Client: What surface of the target does this antibody Fv cover? The target is a rhodanese-like domain-containing protein from Pseudomonadota.

Target sequence: MKRSITPSELAKRLETGGAPLILDVRRTEDAQADPSQVPGAEGRDPTEAEVWAAELPPDREVVIYCKHGRSISNTVLETLQARGVNACFIEGGLTAWNEAADDKPHVEKS

Starting Fv: VH: QVQLQQSGGGSVKPGGSLKLSCSASGFTYNNNPSSWVRQTPEKRLEWVASMLTPKRTHYPDTVKGRFTISRDTVKNIVYLQMSSLRSEDTAMYYCVRLVQDIRYWGQGTTVTVSS VL: DVLLTQTPLSLPVSLGEQASISCRSSQSLLDDYGNNLLEWYLQKPGQSPKLLIYKASNRASGVPDRFSGSGSGTDFTLKISRVEAEDLGIYYCFQVHSNPWTFGGGTKLEIK

Predicted complex (target, then binder):
């Protein structure tokens, strides 16, 4: 099971059906500063992950993201995985998602 | 119940412009993946635009630079702005929305481009 | 571009017969998750196309179980076990694997 999904992989999933449950786990301050979201995302407070993880559909694939895909995403992912949730995070977070949305495909050179 | 209602078609001379609209209801999220597909008089289907986000749009070379897909998520309307229209753009235009693995199609709007 | 070739172009059938329609792709439609990104549509006379099958084999909600899709990679088949009058029209396959997204040329299912 991969720990992360790239913005390009997720975009293809969203366009072709079978979308995972997408959870925006940014801190409140970051979400207020940038109200944009990945399509279909639902907000969740990362400090309450133990509580809301219990409410997730047990067989649903979950993709989480924070601003940069670093400490918050890893902490929430560990909580979800400890409960047996099939989860991963967006590589580079919302920042990478928004950058990859430019009309030129820069990823081909890396 | 997913419902897609289209408007904005009509007849125009070559070089002209039209803006198609597609309003939607019956589902929770207004930012679903959206696209436009046209059907020629010969019944060939051709995809002409897709949008996942305002910055993630795609077009085939046949319309790139002339057609623009956009949306108003408050009103739940998807648009197709068409410019520099040619006679070969004459077709029935369908809006298409992806909702929970199913692509739903509007009723179609006729665009005729002729002198 | 991905070319989808449908056969036959026209399929005359008696009501109650089985019908089988082929769609061949110029390249694999299999994604990294094991899904075949092919859809089947029916366009009845005077109507817009309606989705029958997604991801090659999954019936859309409300589609009768007499419709089934099969195949993987480049070769796909739509079967109708017992054709009814409401099944008549033009069938299209559609790939969403690679841009530009493309349709097959259509198969007209009609009464003998």
């Amino acid at each position: 099971m991969k720990r992360s999904i790239t913005p390009s992989e997720l975009a293809k999933r969203l366009e072709t059906g079978g979308a995972p449950l997408i959870l925006d786990v940014r801190r409140t301050e970051d979400a207020q500063a940038d109200p944009s979201q990945v399509p279909g995302a639902e907000g969740r407070d990362p400090t309450e992950a133990e509580v809301w993880a219990a409410e997730l559909p047990p067989d649903r694939e979950v993709v989480i993201y924070c601003k940069h895909g670093r400490s918050i995403s890893n902490t929430v992912l560990e909580t979800l995985q400890a409960r047996g949730v099939n989860a991963c995070f967006i590589e580079g977070g919302l920042t990478a998602w928004n950058e990859a949305a430019d009309d030129k495909p820069h990823v081909e050179k890396s | 119940q997913v419902q897609l209602q289209q408007s904005g078609g009509g007849s125009v001379k070559p070089g002209g412009s039209l803006k198609l609209s597609c309003s939607a209801s019956g589902f929770t999220y207004n930012n679903n993946p959206s696209s436009w597909v046209r059907q020629t008089p010969e019944k060939r289907l051709e995809w002409v635009a897709s949008m996942l986000t305002p910055k993630r749009t795609h077009y085939p070379d046949t319309v790139k630079g002339r057609f623009t897909i956009s949306r108003d998520t408050v009103k739940n309307i998807v648009y197709l702005q068409m410019s520099s229209l040619r006679s070969e753009d004459t077709a029935m235009y369908y809006c298409v929305r992806l909702v929970q693995d199913i692509r739903y199609w509007g009723q179609g709007t006729t665009v005729t481009v002729s002198s | 571009d991905v070319l989808l070739t449908q056969t036959p172009l026209s399929l005359p059938v008696s009501l109650g017969e089985q019908a089988s329609i082929s769609c061949r792709s110029s390249q694999s439609l299999l994604d990294d998750y094991g899904n075949n990104l092919l859809e089947w549509y029916l366009q009845k006379p005077g109507q817009s196309p309606k989705l029958l099958i997604y991801k090659a084999s999954n019936r859309a909600s409300g589609v009768p179980d007499r419709f089934s899709g099969s195949g993987s990679g480049t070769d796909f088949t739509l079967k109708i076990s017992r054709v009814e009058a409401e099944d008549l029209g033009i069938y299209y396959c559609f790939q969403v694997h690679s841009n530009p997204w493309t349709f097959g040329g259509g198969t007209k299912l009609e009464i003998k």

Consultant: It covers a helix bearing target A11 through T16, the loop just after it, and neighboring patches around P39 and W97. All structures and binding changes here come from computation, not measurement. HC and LC mark the antibody's heavy and light chains, each numbered sequentially.

Client: The first candidate has L to Y at HC position 52, H to A at HC position 58 and V to L at LC position 96. What happens?

Consultant: HC L52, in CDR-H2, nestles among target A11, L14, E15, P39 and W97. HC H58 grazes target E15, and LC V96, in CDR-L3, rests on target T16. The candidate ranks far lower than the start, which remains the incumbent. No reliable pose emerges. Tyrosine may be too bulky for the leucine's niche, but the replacements cannot be separated.

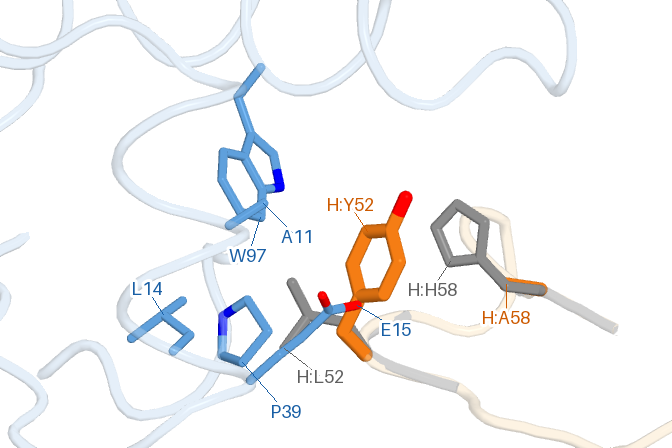
Replacements at HC 52 and 58 are overlaid on the earlier pose, with old side chains gray, new ones orange and target A11, L14, E15, P39 and W97 blue. Dashes in these pictures mark polar contacts in a single prediction; the discussion ignores those that don't recur across predictions.

Client: What about R to Y at HC position 56 with V to P at LC position 96?

Consultant: HC R56, in CDR-H2, lies against target W97 and A101 and hydrogen-bonds to the W97 backbone; LC V96 contacts target T16. Predicted affinity decreases. Proline still meets T16, but tyrosine shifts to target A11 and E15, so losing the hold on W97 is a plausible cause.

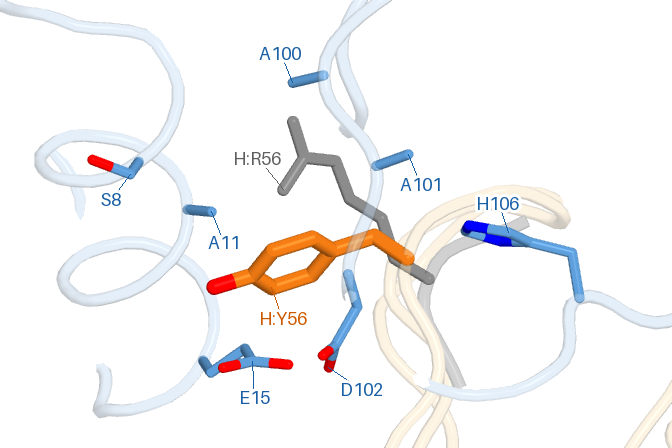
R to Y at HC position 56 is shown with target A11, E15 and A101.

Client: And N to D at HC position 31, alone?

Consultant: This CDR-H1 asparagine sits against target P39. The candidate ranks higher and becomes the incumbent. Aspartate only brushes target P39 and G40, so the contacts do not explain the gain.

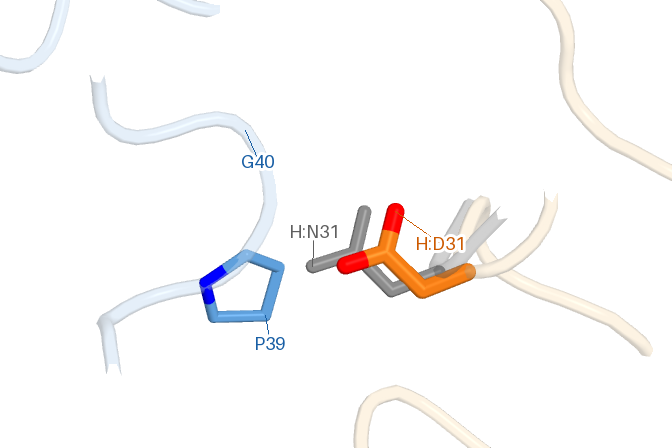
N to D at HC position 31 appears beside target P39 and G40.

Client: How does V to I at LC position 96 fare?

Consultant: The valine leans on target T16. The ranking is essentially unchanged, and the incumbent stays. Isoleucine makes the same contact, its extra carbon apparently adding little.

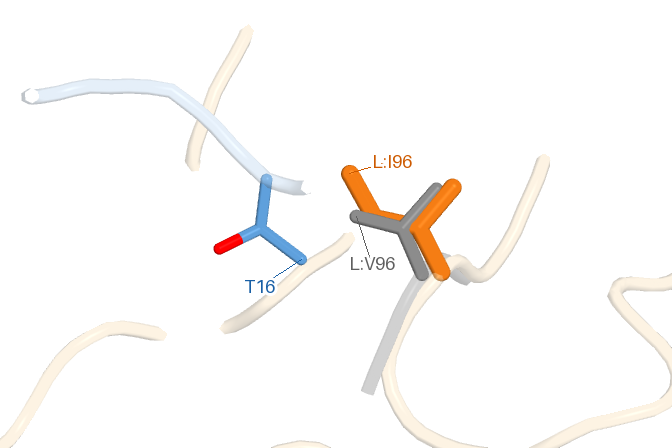
V to I at LC position 96 is drawn with target T16.

Client: Suppose V to I at LC position 96 comes with N to K at LC position 99?

Consultant: LC V96 touches target T16, while LC N99, also in CDR-L3, has no consistent partner. The calculation favors this pair, and both carry forward. Isoleucine stays on T16, lysine forms a salt bridge with target E15, and HC D31 settles against target P39. Since isoleucine alone makes little difference, the lysine's charge pairing probably supplies the gain.

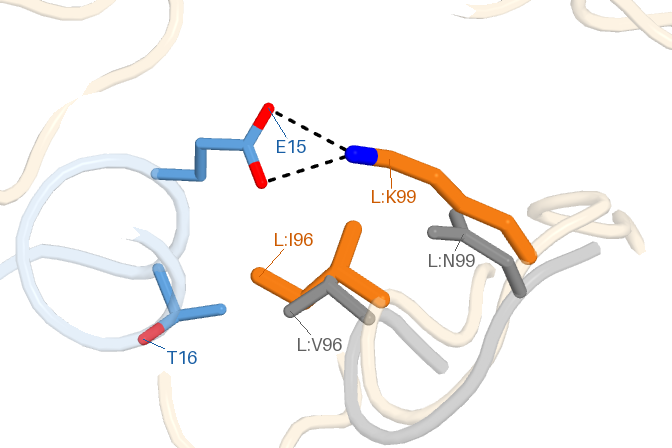
V to I at LC position 96 and N to K at LC position 99 appear with target E15 and T16.

Client: What of P to V at HC position 33 and R to V at HC position 56?

Consultant: HC P33, in CDR-H1, skims target L14 and E15, and HC R56 bonds to the target W97 backbone. By the model, this candidate is less likely to bind. HC V33 meets target E15 and HC V56 meets target A101, while HC L52 loses E15. A valine side chain cannot donate the arginine's hydrogen bond, which may explain the decline.

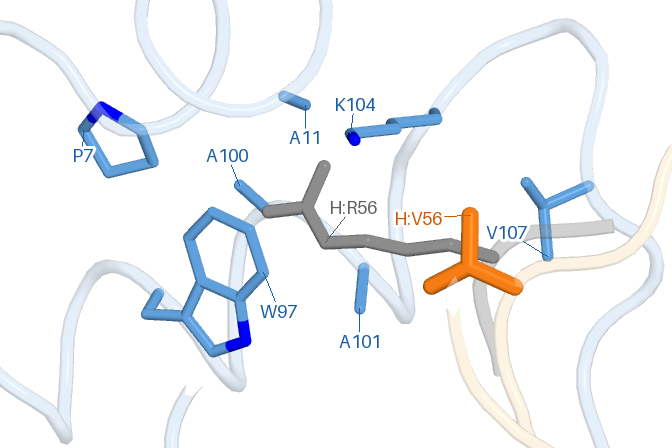
R to V at HC position 56 is shown near target W97, A100 and A101.

Client: How about S to I at HC position 50, Y to R at LC position 33 and L to V at LC position 37?

Consultant: HC S50 just reaches target E15. In CDR-L1, LC Y33 lies on target R13 and LC L37 on target T16. Predicted affinity stays about level, so none is kept. Isoleucine contacts E15 and valine retains T16. Arginine forms a salt bridge with target E61 but sits near the positive R13, and LC K55 loses its bond to the target G17 backbone. Gains and costs may cancel.

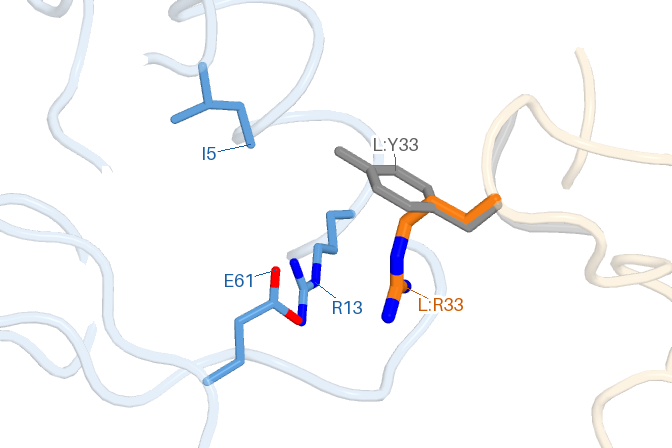
Y to R at LC position 33 appears with target I5, R13 and E61.

Client: And S to R at HC position 50 with R to T at HC position 103?

Consultant: HC S50 grazes target E15, whose backbone accepts a hydrogen bond from HC R103 in CDR-H3. The calculation strongly disfavors the pair. The new arginine lies against E15, but threonine makes no lasting contact. HC D101 also loses its bond to target G18, HC L52 leaves E15, and LC Y33 moves from target R13 to E9. Either removing an anchor or adding bulk could unsettle the interface.

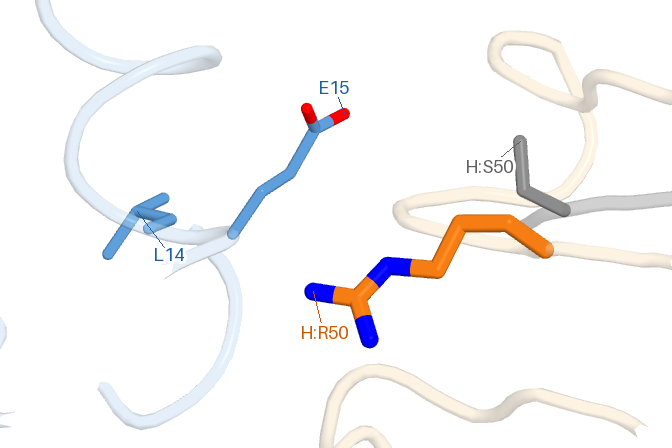
S to R at HC position 50 is drawn beside target L14 and E15.

Client: What follows from Y to Q at HC position 29, P to A at HC position 33 and Y to R at LC position 33?

Consultant: HC Y29, in CDR-H1, hydrogen-bonds to target E42, HC P33 skims target L14 and E15, and LC Y33 rests on target R13. Predicted affinity increases, and all three enter the incumbent. Glutamine lies against target G40, alanine keeps the light contacts, and arginine pairs with target E61 beside R13. HC L98 gains target T16, while LC K55 loses target G17. CDR-H1 may fit more comfortably, though no single replacement can take the credit.

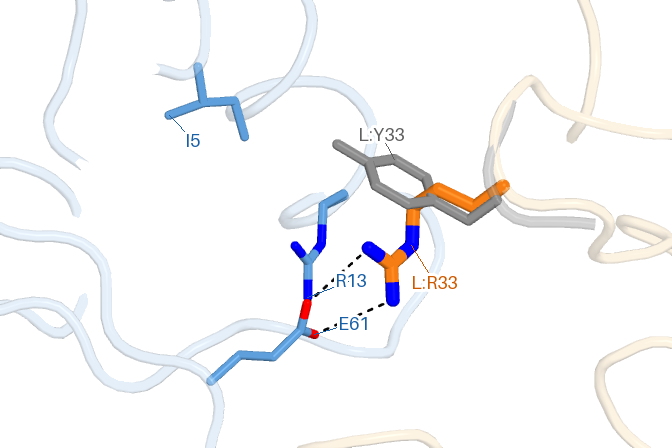
Y to R at LC position 33 is shown among target I5, R13 and E61.

Client: What does L to V at HC position 52 do?

Consultant: The leucine contacts target A11, L14, E15, P39 and W97. The candidate ranks about the same, so leucine stays. Valine keeps all of these but P39, suggesting that a smaller aliphatic group suffices in this largely nonpolar niche.

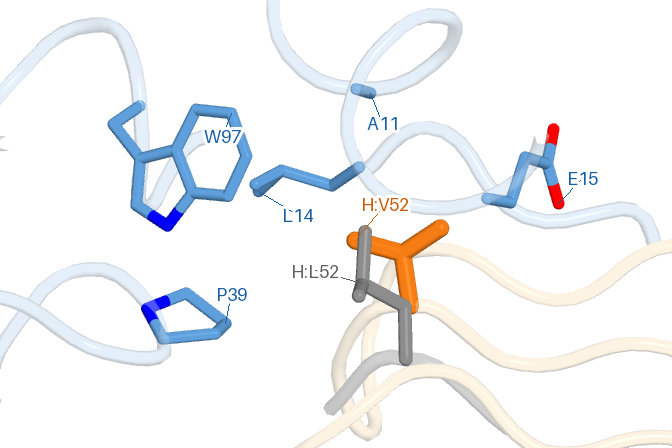
L to V at HC position 52 appears with target A11, L14, E15, P39 and W97.

Client: And K to R at HC position 55?

Consultant: This CDR-H2 lysine has only a glancing contact with target D102. The calculation shows no clear preference, and the incumbent stands. Arginine bonds to the backbone of target N98 and rests on A101, but added contacts need not improve a prediction.

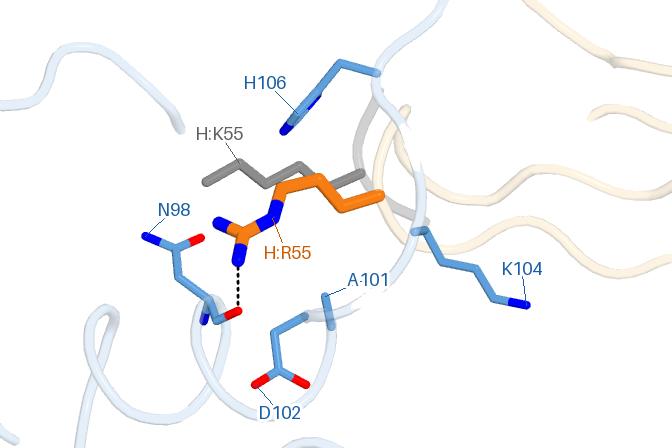
K to R at HC position 55 is drawn with target N98, A101 and D102.

Client: What about D to V at HC position 31, L to T at HC position 98 and D to N at HC position 101?

Consultant: HC D31 now touches target P39 and bonds to the G40 backbone. In CDR-H3, HC L98 covers target E15 and T16, and HC D101 bonds to the target G18 backbone. Predicted affinity decreases sharply. Asparagine preserves the G18 bond, but valine keeps only P39 and threonine loses steady contact. HC R103 switches from the E15 backbone to that of T16. The lost G40 bond and leucine packing are both plausible causes.

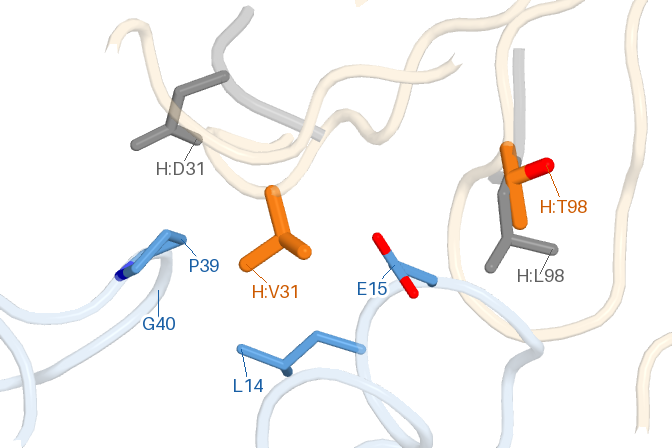
D to V at HC position 31 and L to T at HC position 98 appear with target L14, E15, P39 and G40, the old binder overlaid on the new pose.

Client: How do A to R at HC position 33 and R to N at LC position 33 fare?

Consultant: HC A33 brushes target L14 and E15; LC R33 lies on target R13 and pairs with E61. The model makes this candidate much less likely to bind. HC R33 bonds to the L14 backbone, but HC Q29 and D31 lose their hold around target P39 and G40. LC N33 only grazes R13. The bulky arginine may displace CDR-H1, and the missing salt bridge could contribute.

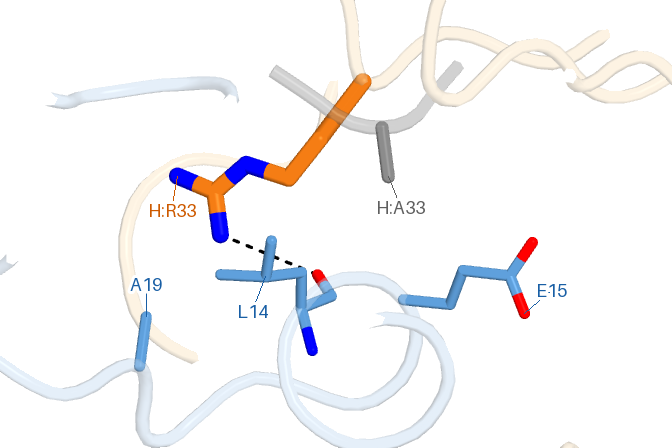
A to R at HC position 33 is shown with target L14, E15 and A19.

Client: And Q to Y at HC position 29, H to R at HC position 58 and R to Y at LC position 33?

Consultant: HC Q29 meets target G40, HC H58 skims target E15, D102 and D103, and LC R33 engages target R13 and E61. This candidate ranks lower. The restored tyrosines regain target E42 and retain R13, respectively, but the E61 bridge disappears, and HC R58 lies against target K104. The reversions may undo an earlier gain, or arginine may sit poorly beside lysine.

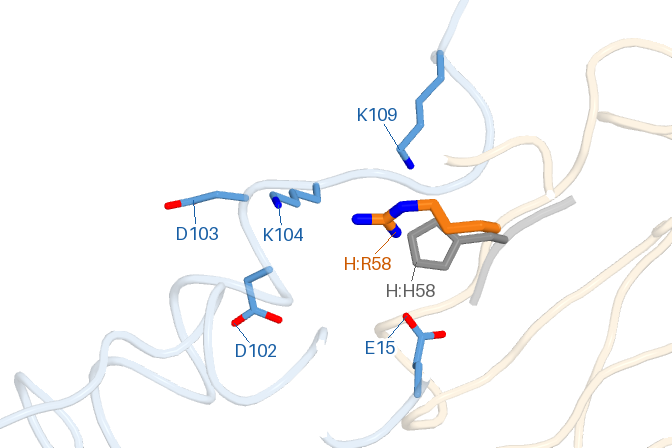
H to R at HC position 58 appears near target E15, D102, D103 and K104.

Client: What happens with D to P at LC position 32 and R to Q at LC position 33?

Consultant: LC D32 sits near the likewise negative target E9, while LC R33 bridges to target E61 beside R13. Predicted affinity hardly changes, and the incumbent stays. Neither new residue holds a contact, so relief from like charges may offset the lost salt bridge.

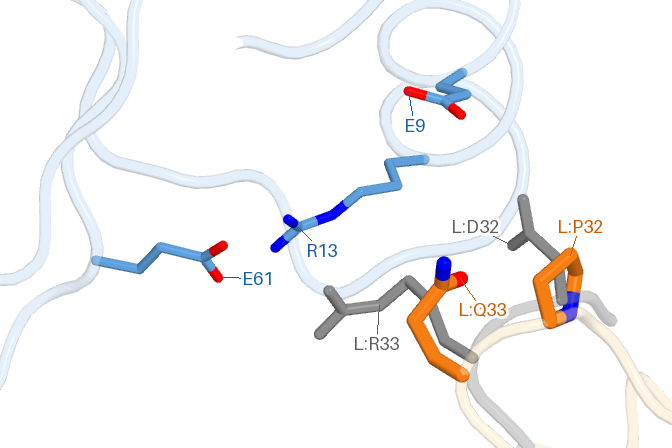
D to P at LC position 32 and R to Q at LC position 33 are drawn with target E9, R13 and E61.

Client: Which design is best overall?

Consultant: It is the incumbent from the ninth candidate: VH: QVQLQQSGGGSVKPGGSLKLSCSASGFTQNDNASSWVRQTPEKRLEWVASMLTPKRTHYPDTVKGRFTISRDTVKNIVYLQMSSLRSEDTAMYYCVRLVQDIRYWGQGTTVTVSS VL: DVLLTQTPLSLPVSLGEQASISCRSSQSLLDDRGNNLLEWYLQKPGQSPKLLIYKASNRASGVPDRFSGSGSGTDFTLKISRVEAEDLGIYYCFQIHSKPWTFGGGTKLEIK

It carries HC Q29, D31 and A33 with LC R33, I96 and K99. It ranks far higher than the start, and its interface is confidently predicted.

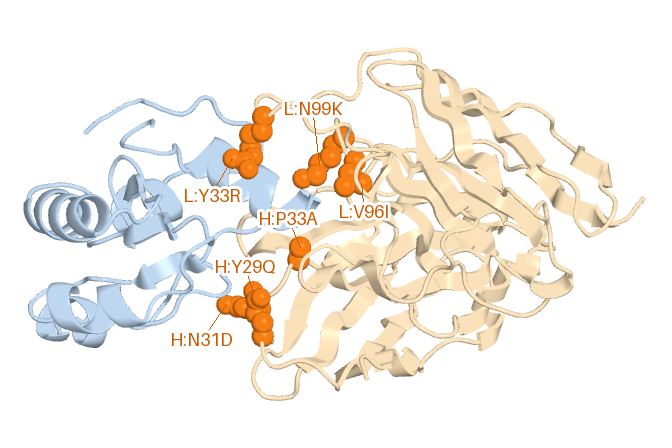
The whole final complex shows the target in pale blue, the binder in pale orange and side chains differing from the start as orange spheres.

Client: So what does this target want from a binder?

Consultant: The predictions favor nonpolar packing along the target helix: leucine or valine at HC 52, valine or isoleucine at LC 96, and HC L98, LC L37 and LC W101 around target E15 and T16. They also favor lysine at LC 99 to pair with E15, and aspartate at HC 31 beside target G40. The best model keeps hydrogen bonds from HC R56, D101 and R103 to the target backbone at W97, G18 and E15, whereas the LC R33 salt bridge looks negotiable.

The calculation disfavors candidates that remove HC R56 or R103, replace HC D31 and L98 together, or put tyrosine at HC 52 or arginine at HC 33, 50 or 58. Each of those warnings comes from combined replacements, so the blame on any one position remains an inference.